Researcher: The target is a phosphoribosyltransferase from Actinomycetota: MFFDRNDAGRKLARALDPLPDDALILGIPRGGVVVARTLADELHRPLDVLVVRKLGAPHNPELAIGAIGPNGAVTLDQDVLRALPSVSAEYVDREAMEQLREIRRRLQIYRGDVPFPDVRGRPAVVVDDGIATGSTARAALRWLRGEGAEPLVLAVPVAPESAAREFEKEADRAVILSTPQRFLAVGQWYDHFDQVSDDEVVAALQAQA

The starting design is a 67-residue minibinder: MKTLEEYLEEAKKEGVEIDEDAKELLKKYEETGEIYFSARGDEEVIAKTIRKIAKAILRFLAEQKKQ

The two are predicted to dock like this:
Amino acid sequence: MFFDRNDAGRKLARALDPLPDDALILGIPRGGVVVARTLADELHRPLDVLVVRKLGAPHNPELAIGAIGPNGAVTLDQDVLRALPSVSAEYVDREAMEQLREIRRRLQIYRGDVPFPDVRGRPAVVVDDGIATGSTARAALRWLRGEGAEPLVLAVPVAPESAAREFEKEADRAVILSTPQRFLAVGQWYDHFDQVSDDEVVAALQAQA
Amino acid sequence: MKTLEEYLEEAKKEGVEIDEDAKELLKKYEETGEIYFSARGDEEVIAKTIRKIAKAILRFLAEQKKQ
């Protein structure tokens, strides 16, 4: 149980120490950026935002057929696609481009014209406020690996036990502070879990000083 | 169960062009069970790449269901 995202970030910092000196902290918006801000401050590391989005199934946007990242990195879920044989390549393209346009729109708000940093050969820490399904975090880690970031660290306060096991293979190091048996939602594990606004994300990114 | 090599040979005989990036992806998929790819360029190039690769992946998944 965490009091708020700041409390979670402080606890993650203690669990992650030590980190390589050049590690980049990457918050998944919106709530993950708040956790990541606190983590980056505690460990004296730079912070940026990593925007990834799920690709929704036709007529059921809550069901992910895959995910996409900033440079068009795509994952597809073979089990979901096998269960939905009506999904066409044209749909995948259209959905992916819609989500990529949204990724670019959000990055414009958060970063303006500032390009995403070169992560080749650089340690990267992916931070979220919790993981429910893990498809966004998986897409983020795979995108970073394709970009050449190394080593890859996942840092989240809470996730289901099943997700924690999967991420031991997706990241070079996975730090998950709590893996409760009964997991319904991320917010269940926080005393205060208010919605985070875009303005709060921008403020967190600019607070670097 | 149809192997990737058998699938590619049948596509060639039918005159179906499969992108080289898609072939590489399908080789990795056959080894790992995972579907992951990156498309780079301007929006038009990214969209074209995603469609070509998704088409190859979806076709391959459909052929594996047959056997």

How does it sit?

Modeller: All the structures and binding outcomes here are computed predictions, not measurements. The binder's strand pairs with a target strand, with backbone hydrogen bonds from Ile35 to target Leu76 and from Phe37 to target Val74. Its third helix lays Ile50, Ala54, Leu58 and Leu61 along a surface formed by target Val74, Leu81, Ala89 and Val92. Binder Arg51 forms a salt bridge with Asp93, and binder Tyr29 hydrogen-bonds to Gln78 and Arg82. Throughout, residues numbered above 67 are the target's, and the rest are the binder's.

Researcher: What does A47Y+L61V do?

Modeller: It is predicted to bind far more weakly, with no reliable placement on the target. Ala47 lies against target Met97, where tyrosine may not fit, and valine may fall short of Leu61's partner, Leu81. The starting design remains the baseline.

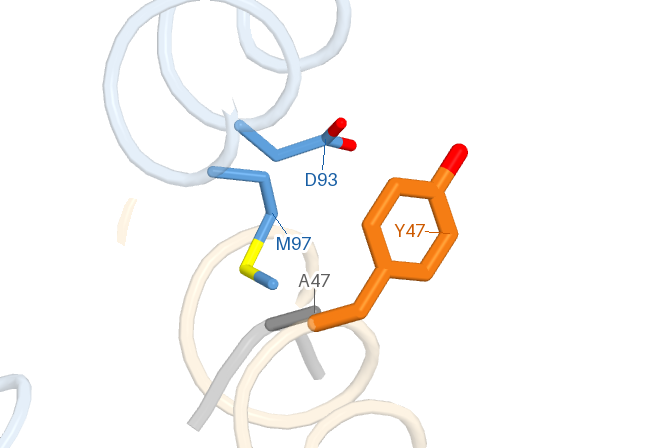
A47Y beside target Asp93 and Met97, with the old side chain gray, the new one orange and target residues blue. Dashes in these pictures mark polar contacts in a single prediction; a bond that most other predictions lack is treated as absent in the text.

Researcher: And E34W+F37W?

Modeller: Predicted affinity hardly changes, so neither is kept. Trp34 reaches target Thr75 and Arg142, where glutamate has no steady partner. Trp37 preserves phenylalanine's backbone bond and its contacts with Val74 and Leu76, suggesting room for a larger ring.

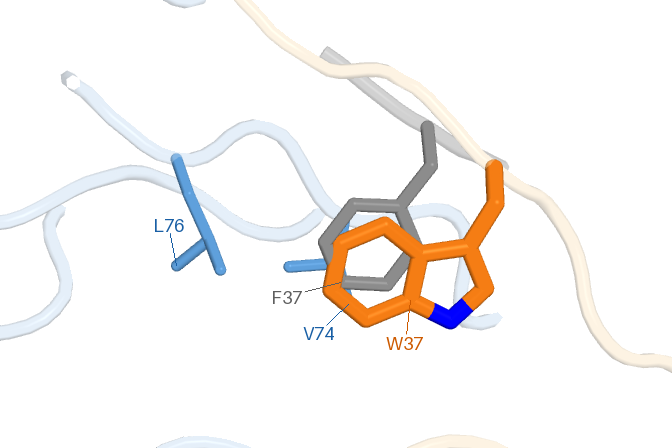
F37W with target Val74 and Leu76.

Researcher: How about S38M+L58Y?

Modeller: This mutant is a much poorer predicted binder, and its position on the target is uncertain. Ser38 touches target Ala73, while Leu58 nestles among Leu81, Ser88 and Ala89. Both replacements add bulk, so crowding is plausible at either site.

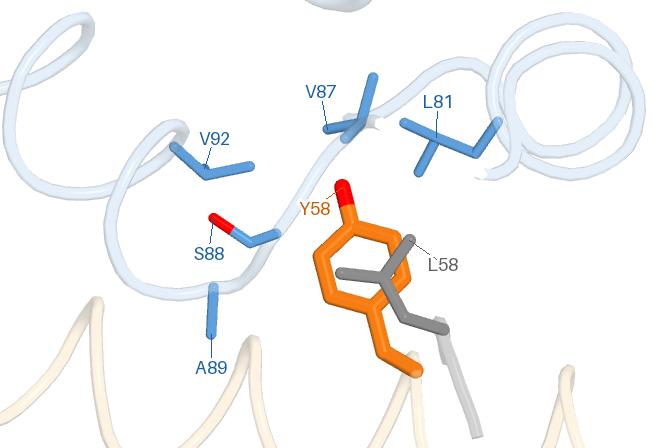
L58Y among target Leu81, Val87, Ser88, Ala89 and Val92.

Researcher: What about A54E+K55Y?

Modeller: Predicted affinity falls sharply, and no dependable binding mode emerges. Ala54 faces target Ala89 and Val92, so glutamate probably forces a charge into a tight, nonpolar spot. Tyrosine in place of Lys55, also against Ala89, may contribute.

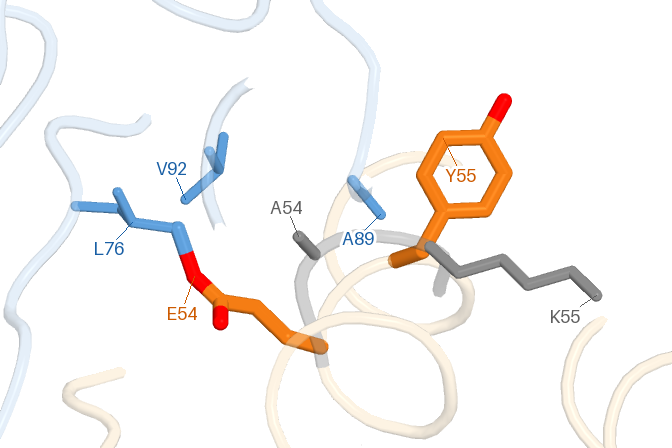
A54E and K55Y near target Leu76, Ala89 and Val92.

Researcher: Take Y29K+A39I.

Modeller: That is expected to reduce affinity. Lys29 still touches target Gln78 but lacks tyrosine's hydrogen bonds to Gln78 and Arg82, a likely cost. Ile39, like alanine, only grazes Asn71 and Gly72. Nearby, binder Ile35 loses its side-chain contact with Leu76.

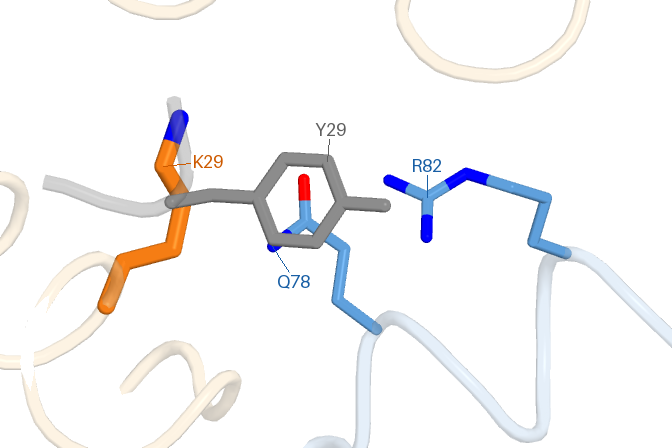
Y29K with target Gln78 and Arg82.

Researcher: How does E34M+F37Y fare?

Modeller: It is predicted to destabilize the complex. Met34 gains contact with target Arg145 and Gly146, and Tyr37 keeps phenylalanine's contacts, but binder Tyr29 loses its bond to Gln78. The added hydroxyl may suit Val74 and Leu76 poorly, though the contacts don't establish that.

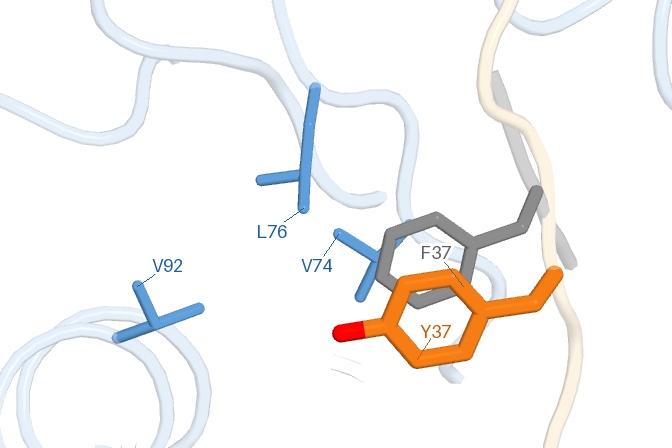
F37Y beside target Val74, Leu76 and Val92.

Researcher: And I35V+I50A?

Modeller: Much weaker binding is predicted, without a trustworthy arrangement of the chains. Ile35 covers target Leu76 and Gln78, and Ile50 spans Val74, Val92, Asp93 and Ala96. Shrinking both probably leaves gaps in the interface core.

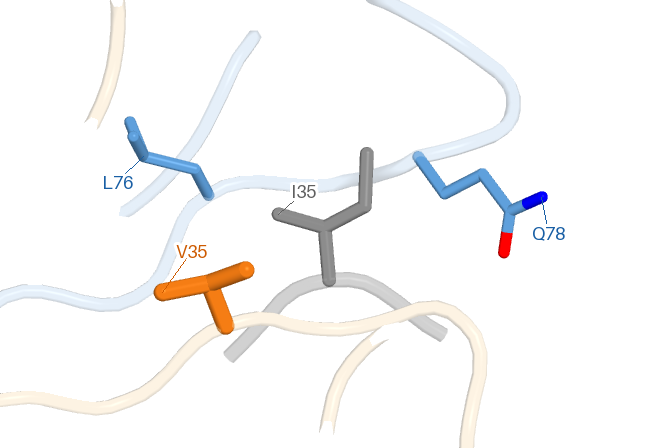
I35V with target Leu76 and Gln78.

Researcher: What happens with F37M+R51N?

Modeller: Predicted affinity drops steeply. Met37 still meets target Val74 and Leu76, but may fill the space less well than a ring. Asn51 trades the Asp93 salt bridge for a hydrogen bond and no longer reaches Ala89 or Glu90. Binder Lys55 gains a salt bridge to Glu90, while Ile50 loses Ala96.

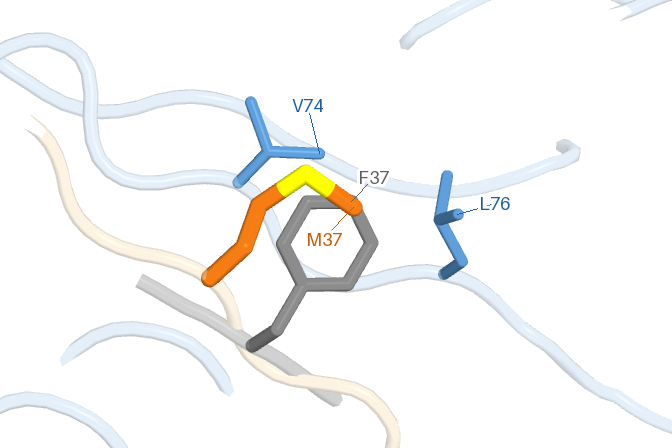
F37M against target Val74 and Leu76.

Researcher: Consider I50M+R51E.

Modeller: This is expected to reduce affinity greatly, and the binder finds no convincing position. Glu51 puts negative charge where arginine meets target Glu90 and Asp93, so repulsion is likely. Methionine may also fit Ile50's site poorly.

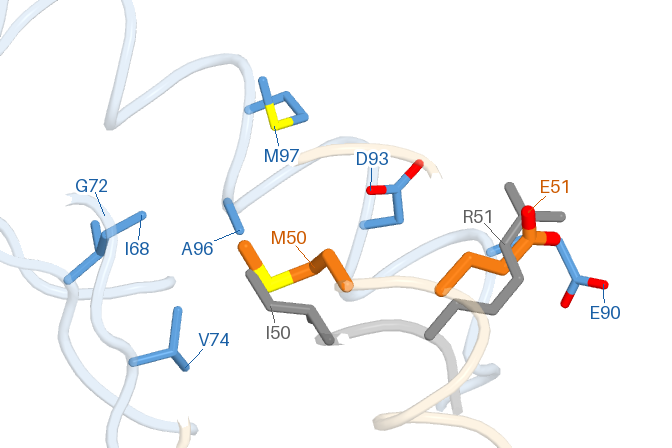
I50M and R51E near target Val74, Glu90, Asp93, Ala96 and Met97.

Researcher: What of I35Q+A47E?

Modeller: It is a far poorer predicted binder, with its placement unresolved. Both replacements put polar groups where hydrocarbon meets the target, Ile35 at Leu76 and Ala47 at Met97. Burying them may cost more than they return.

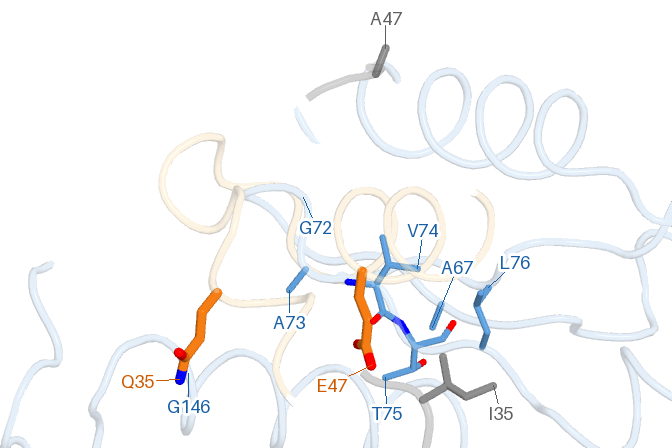
I35Q and A47E laid onto the earlier design's pose, with target Ala73, Val74, Thr75 and Leu76.

Researcher: And Y36L+Q64N?

Modeller: The mutant is predicted to bind more weakly. Leu36 keeps target Thr75 but swaps Ala73 for Gly146, and Asn64, like glutamine, only brushes Arg82. Binder Arg40 also comes near the like-charged Arg120. That, or losing the ring at 36, could be responsible.

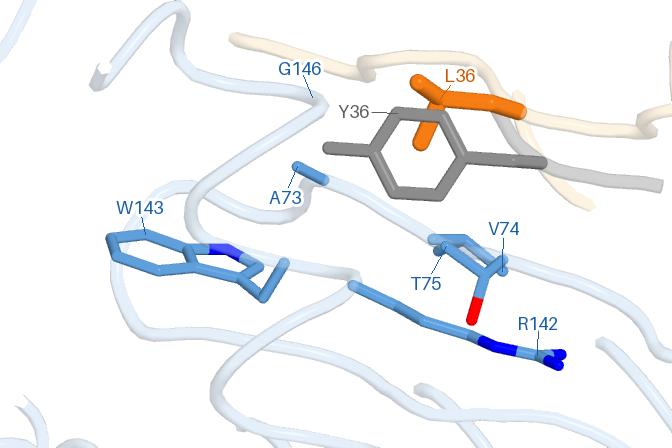
Y36L near target Ala73, Thr75 and Gly146.

Researcher: What does A39N+R51K give?

Modeller: Predicted affinity is about level, so the baseline stands. Asn39 adds a hydrogen bond to the backbone of target Gly72. Lys51 touches Asp93 without the salt bridge, and binder Phe37 loses Leu76. The gain and losses may cancel.

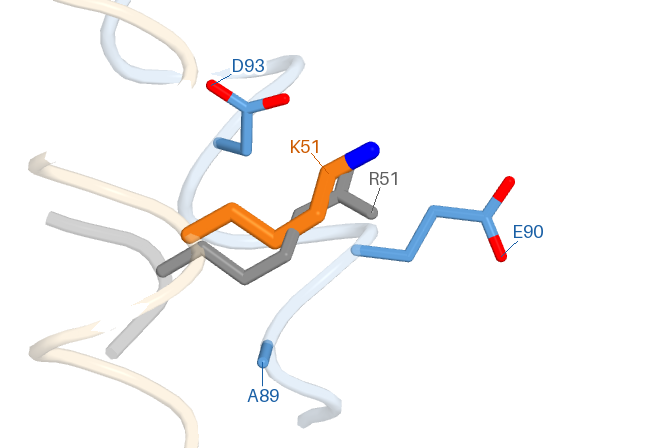
R51K with target Ala89, Glu90 and Asp93.

Researcher: How about I35L+Y36H?

Modeller: The pair is expected to enhance affinity and becomes the baseline. Leu35 retains isoleucine's contacts. Where tyrosine rests on target Ala73 and Thr75, His36 hydrogen-bonds to Thr75 and Glu147 and touches Trp143 and Gly146. A compact ring that can donate and accept hydrogen bonds plausibly suits this spot, though its effect isn't separated from leucine's.

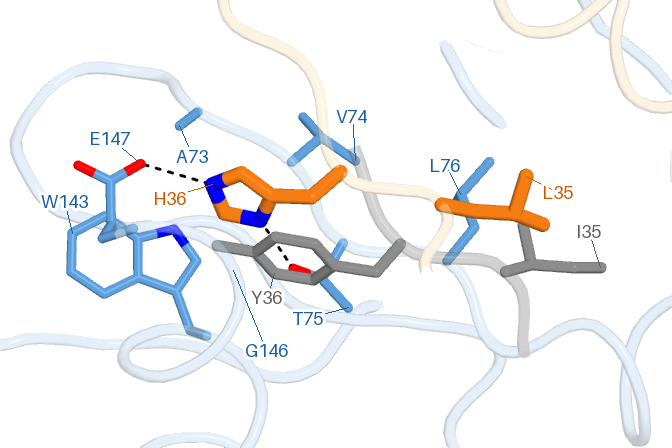
Y36H and I35L with target Thr75, Leu76, Trp143, Gly146 and Glu147.

Researcher: On that baseline, what does E34H+R51N do?

Modeller: It leaves predicted affinity essentially unchanged and isn't carried forward. His34, like glutamate, only skims target Arg145. Asn51 hydrogen-bonds to Asp93, and binder Leu61 gains Gln78 and Arg82. The salt bridge seems dispensable here, which casts suspicion on methionine in F37M+R51N, although the baselines differ.

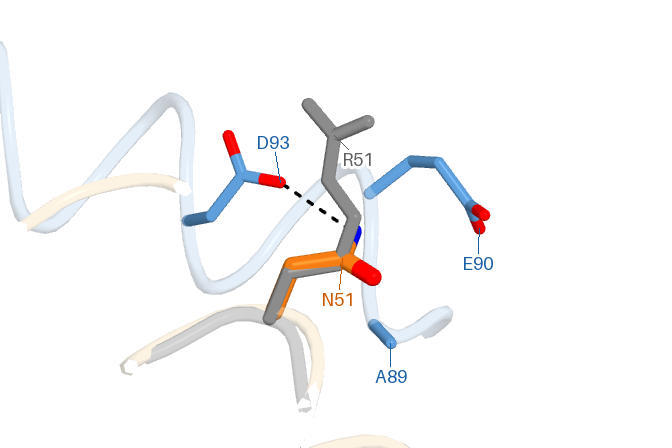
R51N beside target Ala89, Glu90 and Asp93.

Researcher: And L35Y+L58Y?

Modeller: They are predicted to destabilize the complex severely. Tyr35 gains a hydrogen bond to target Gln78 but gives up side-chain contact with Leu76. Tyr58 bonds to the Val87 backbone but leaves Ser88 and Ala89, and binder Tyr29 loses its bond to Arg82. The new bonds apparently cannot replace the leucines' fit.

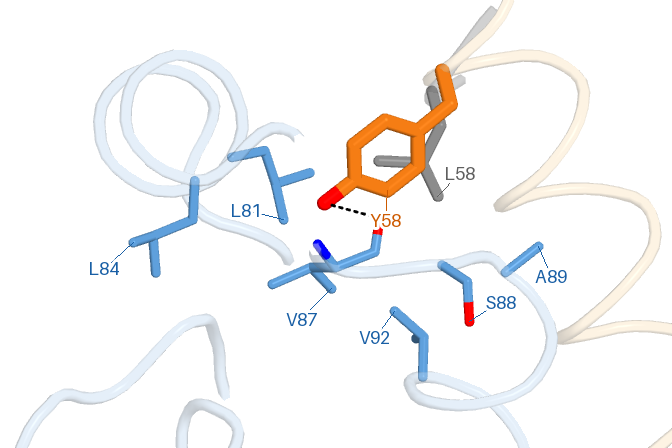
L58Y near target Leu81, Val87, Ser88 and Ala89.

Researcher: What about F37I+L61Q?

Modeller: Predicted affinity falls a long way. Ile37 keeps the backbone bond but loses side-chain contact with target Val74 and Leu76. Gln61 abandons Leu81, as does binder Leu58, and Gln64 loses a bond to Arg82. Both hydrophobic patches seem to loosen.

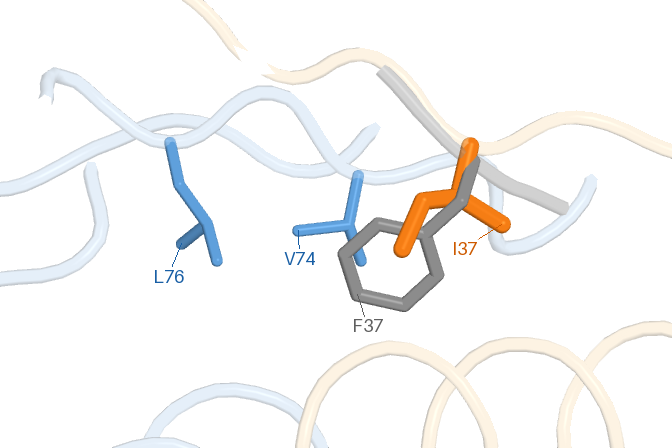
F37I with target Val74 and Leu76.

Researcher: How does E34I+S38K fare?

Modeller: It is predicted to bind more tightly, and the baseline takes both replacements. Ile34 lies against target Thr75 and Asp77, perhaps helped by removing a negative charge near that aspartate. Lys38 reaches Asn71 and Ala73, where serine makes only glancing contact with Ala73. Binder Gly33 and His36 gain bonds to the target backbone, and Glu43 a salt bridge to Arg104. These may outweigh the loss of Leu35's side-chain contacts and Tyr29's bond to Arg82.

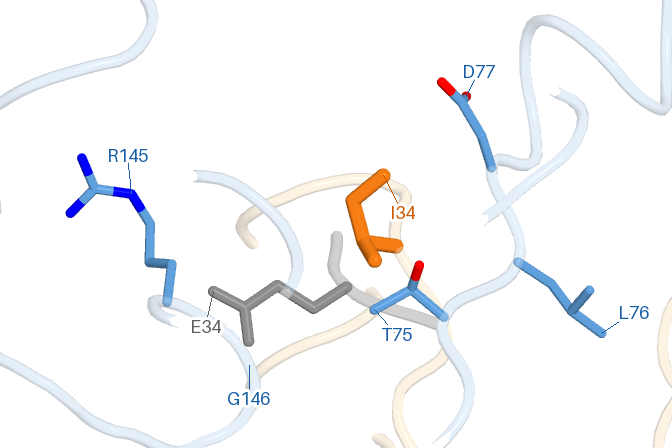
E34I near target Thr75, Asp77, Arg145 and Gly146.

Researcher: And I46L+L58F?

Modeller: Far weaker binding is predicted, despite added contacts. Leu46 touches target Leu100 as well as Met97, and Phe58 adds Val87 and Val92. However, binder Ile34 loses Asp77 and Phe37 loses Leu76. The ring may wedge the partners apart, which would fit both mutants with tyrosine at 58.

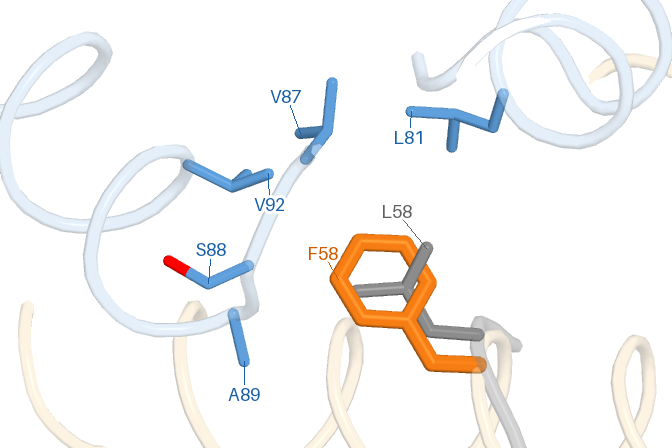
L58F among target Leu81, Val87, Ser88, Ala89 and Val92.

Researcher: Which design is best overall?

Modeller: The one carrying E34I+I35L+Y36H+S38K, a far better predicted binder than the start, with a confidently modelled interface.

Its sequence is: MKTLEEYLEEAKKEGVEIDEDAKELLKKYEETGILHFKARGDEEVIAKTIRKIAKAILRFLAEQKKQ

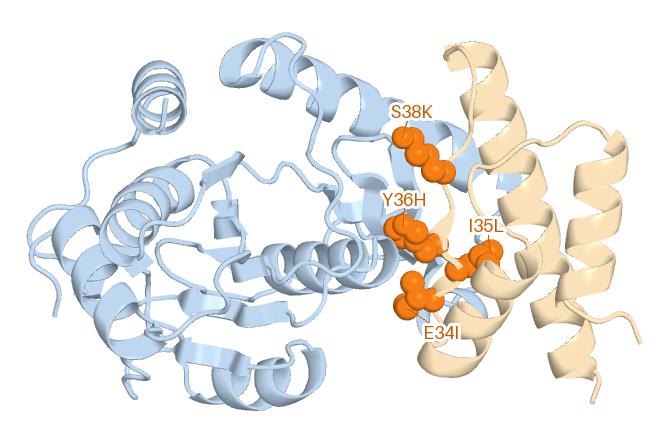
The final complex, with the target pale blue, the binder pale orange and side chains that differ from the start as orange spheres.

Researcher: What does this target want from a binder?

Modeller: Replacements come in pairs, so preferences at single positions are inferences. The predictions favor a strand paired with target Val74 and Leu76, carrying leucine or isoleucine at 35 and phenylalanine at 37, where tryptophan also seems tolerated. Around those, they favor Ile34 over Thr75, a hydrogen-bonding His36 toward Glu147, and Lys38 reaching Asn71, with Tyr29 retained for Gln78.

On the binder's helix, they favor small alanines at 47 and 54, isoleucine at 50, and leucines at 58 and 61 against target Leu81. Position 51 appears to accept arginine, lysine or asparagine opposite Asp93. They disfavor acidic residues at 47, 51 and 54, rings at 47 and 58, a nonaromatic residue at 37, and shorter or polar substitutes in the hydrophobic core.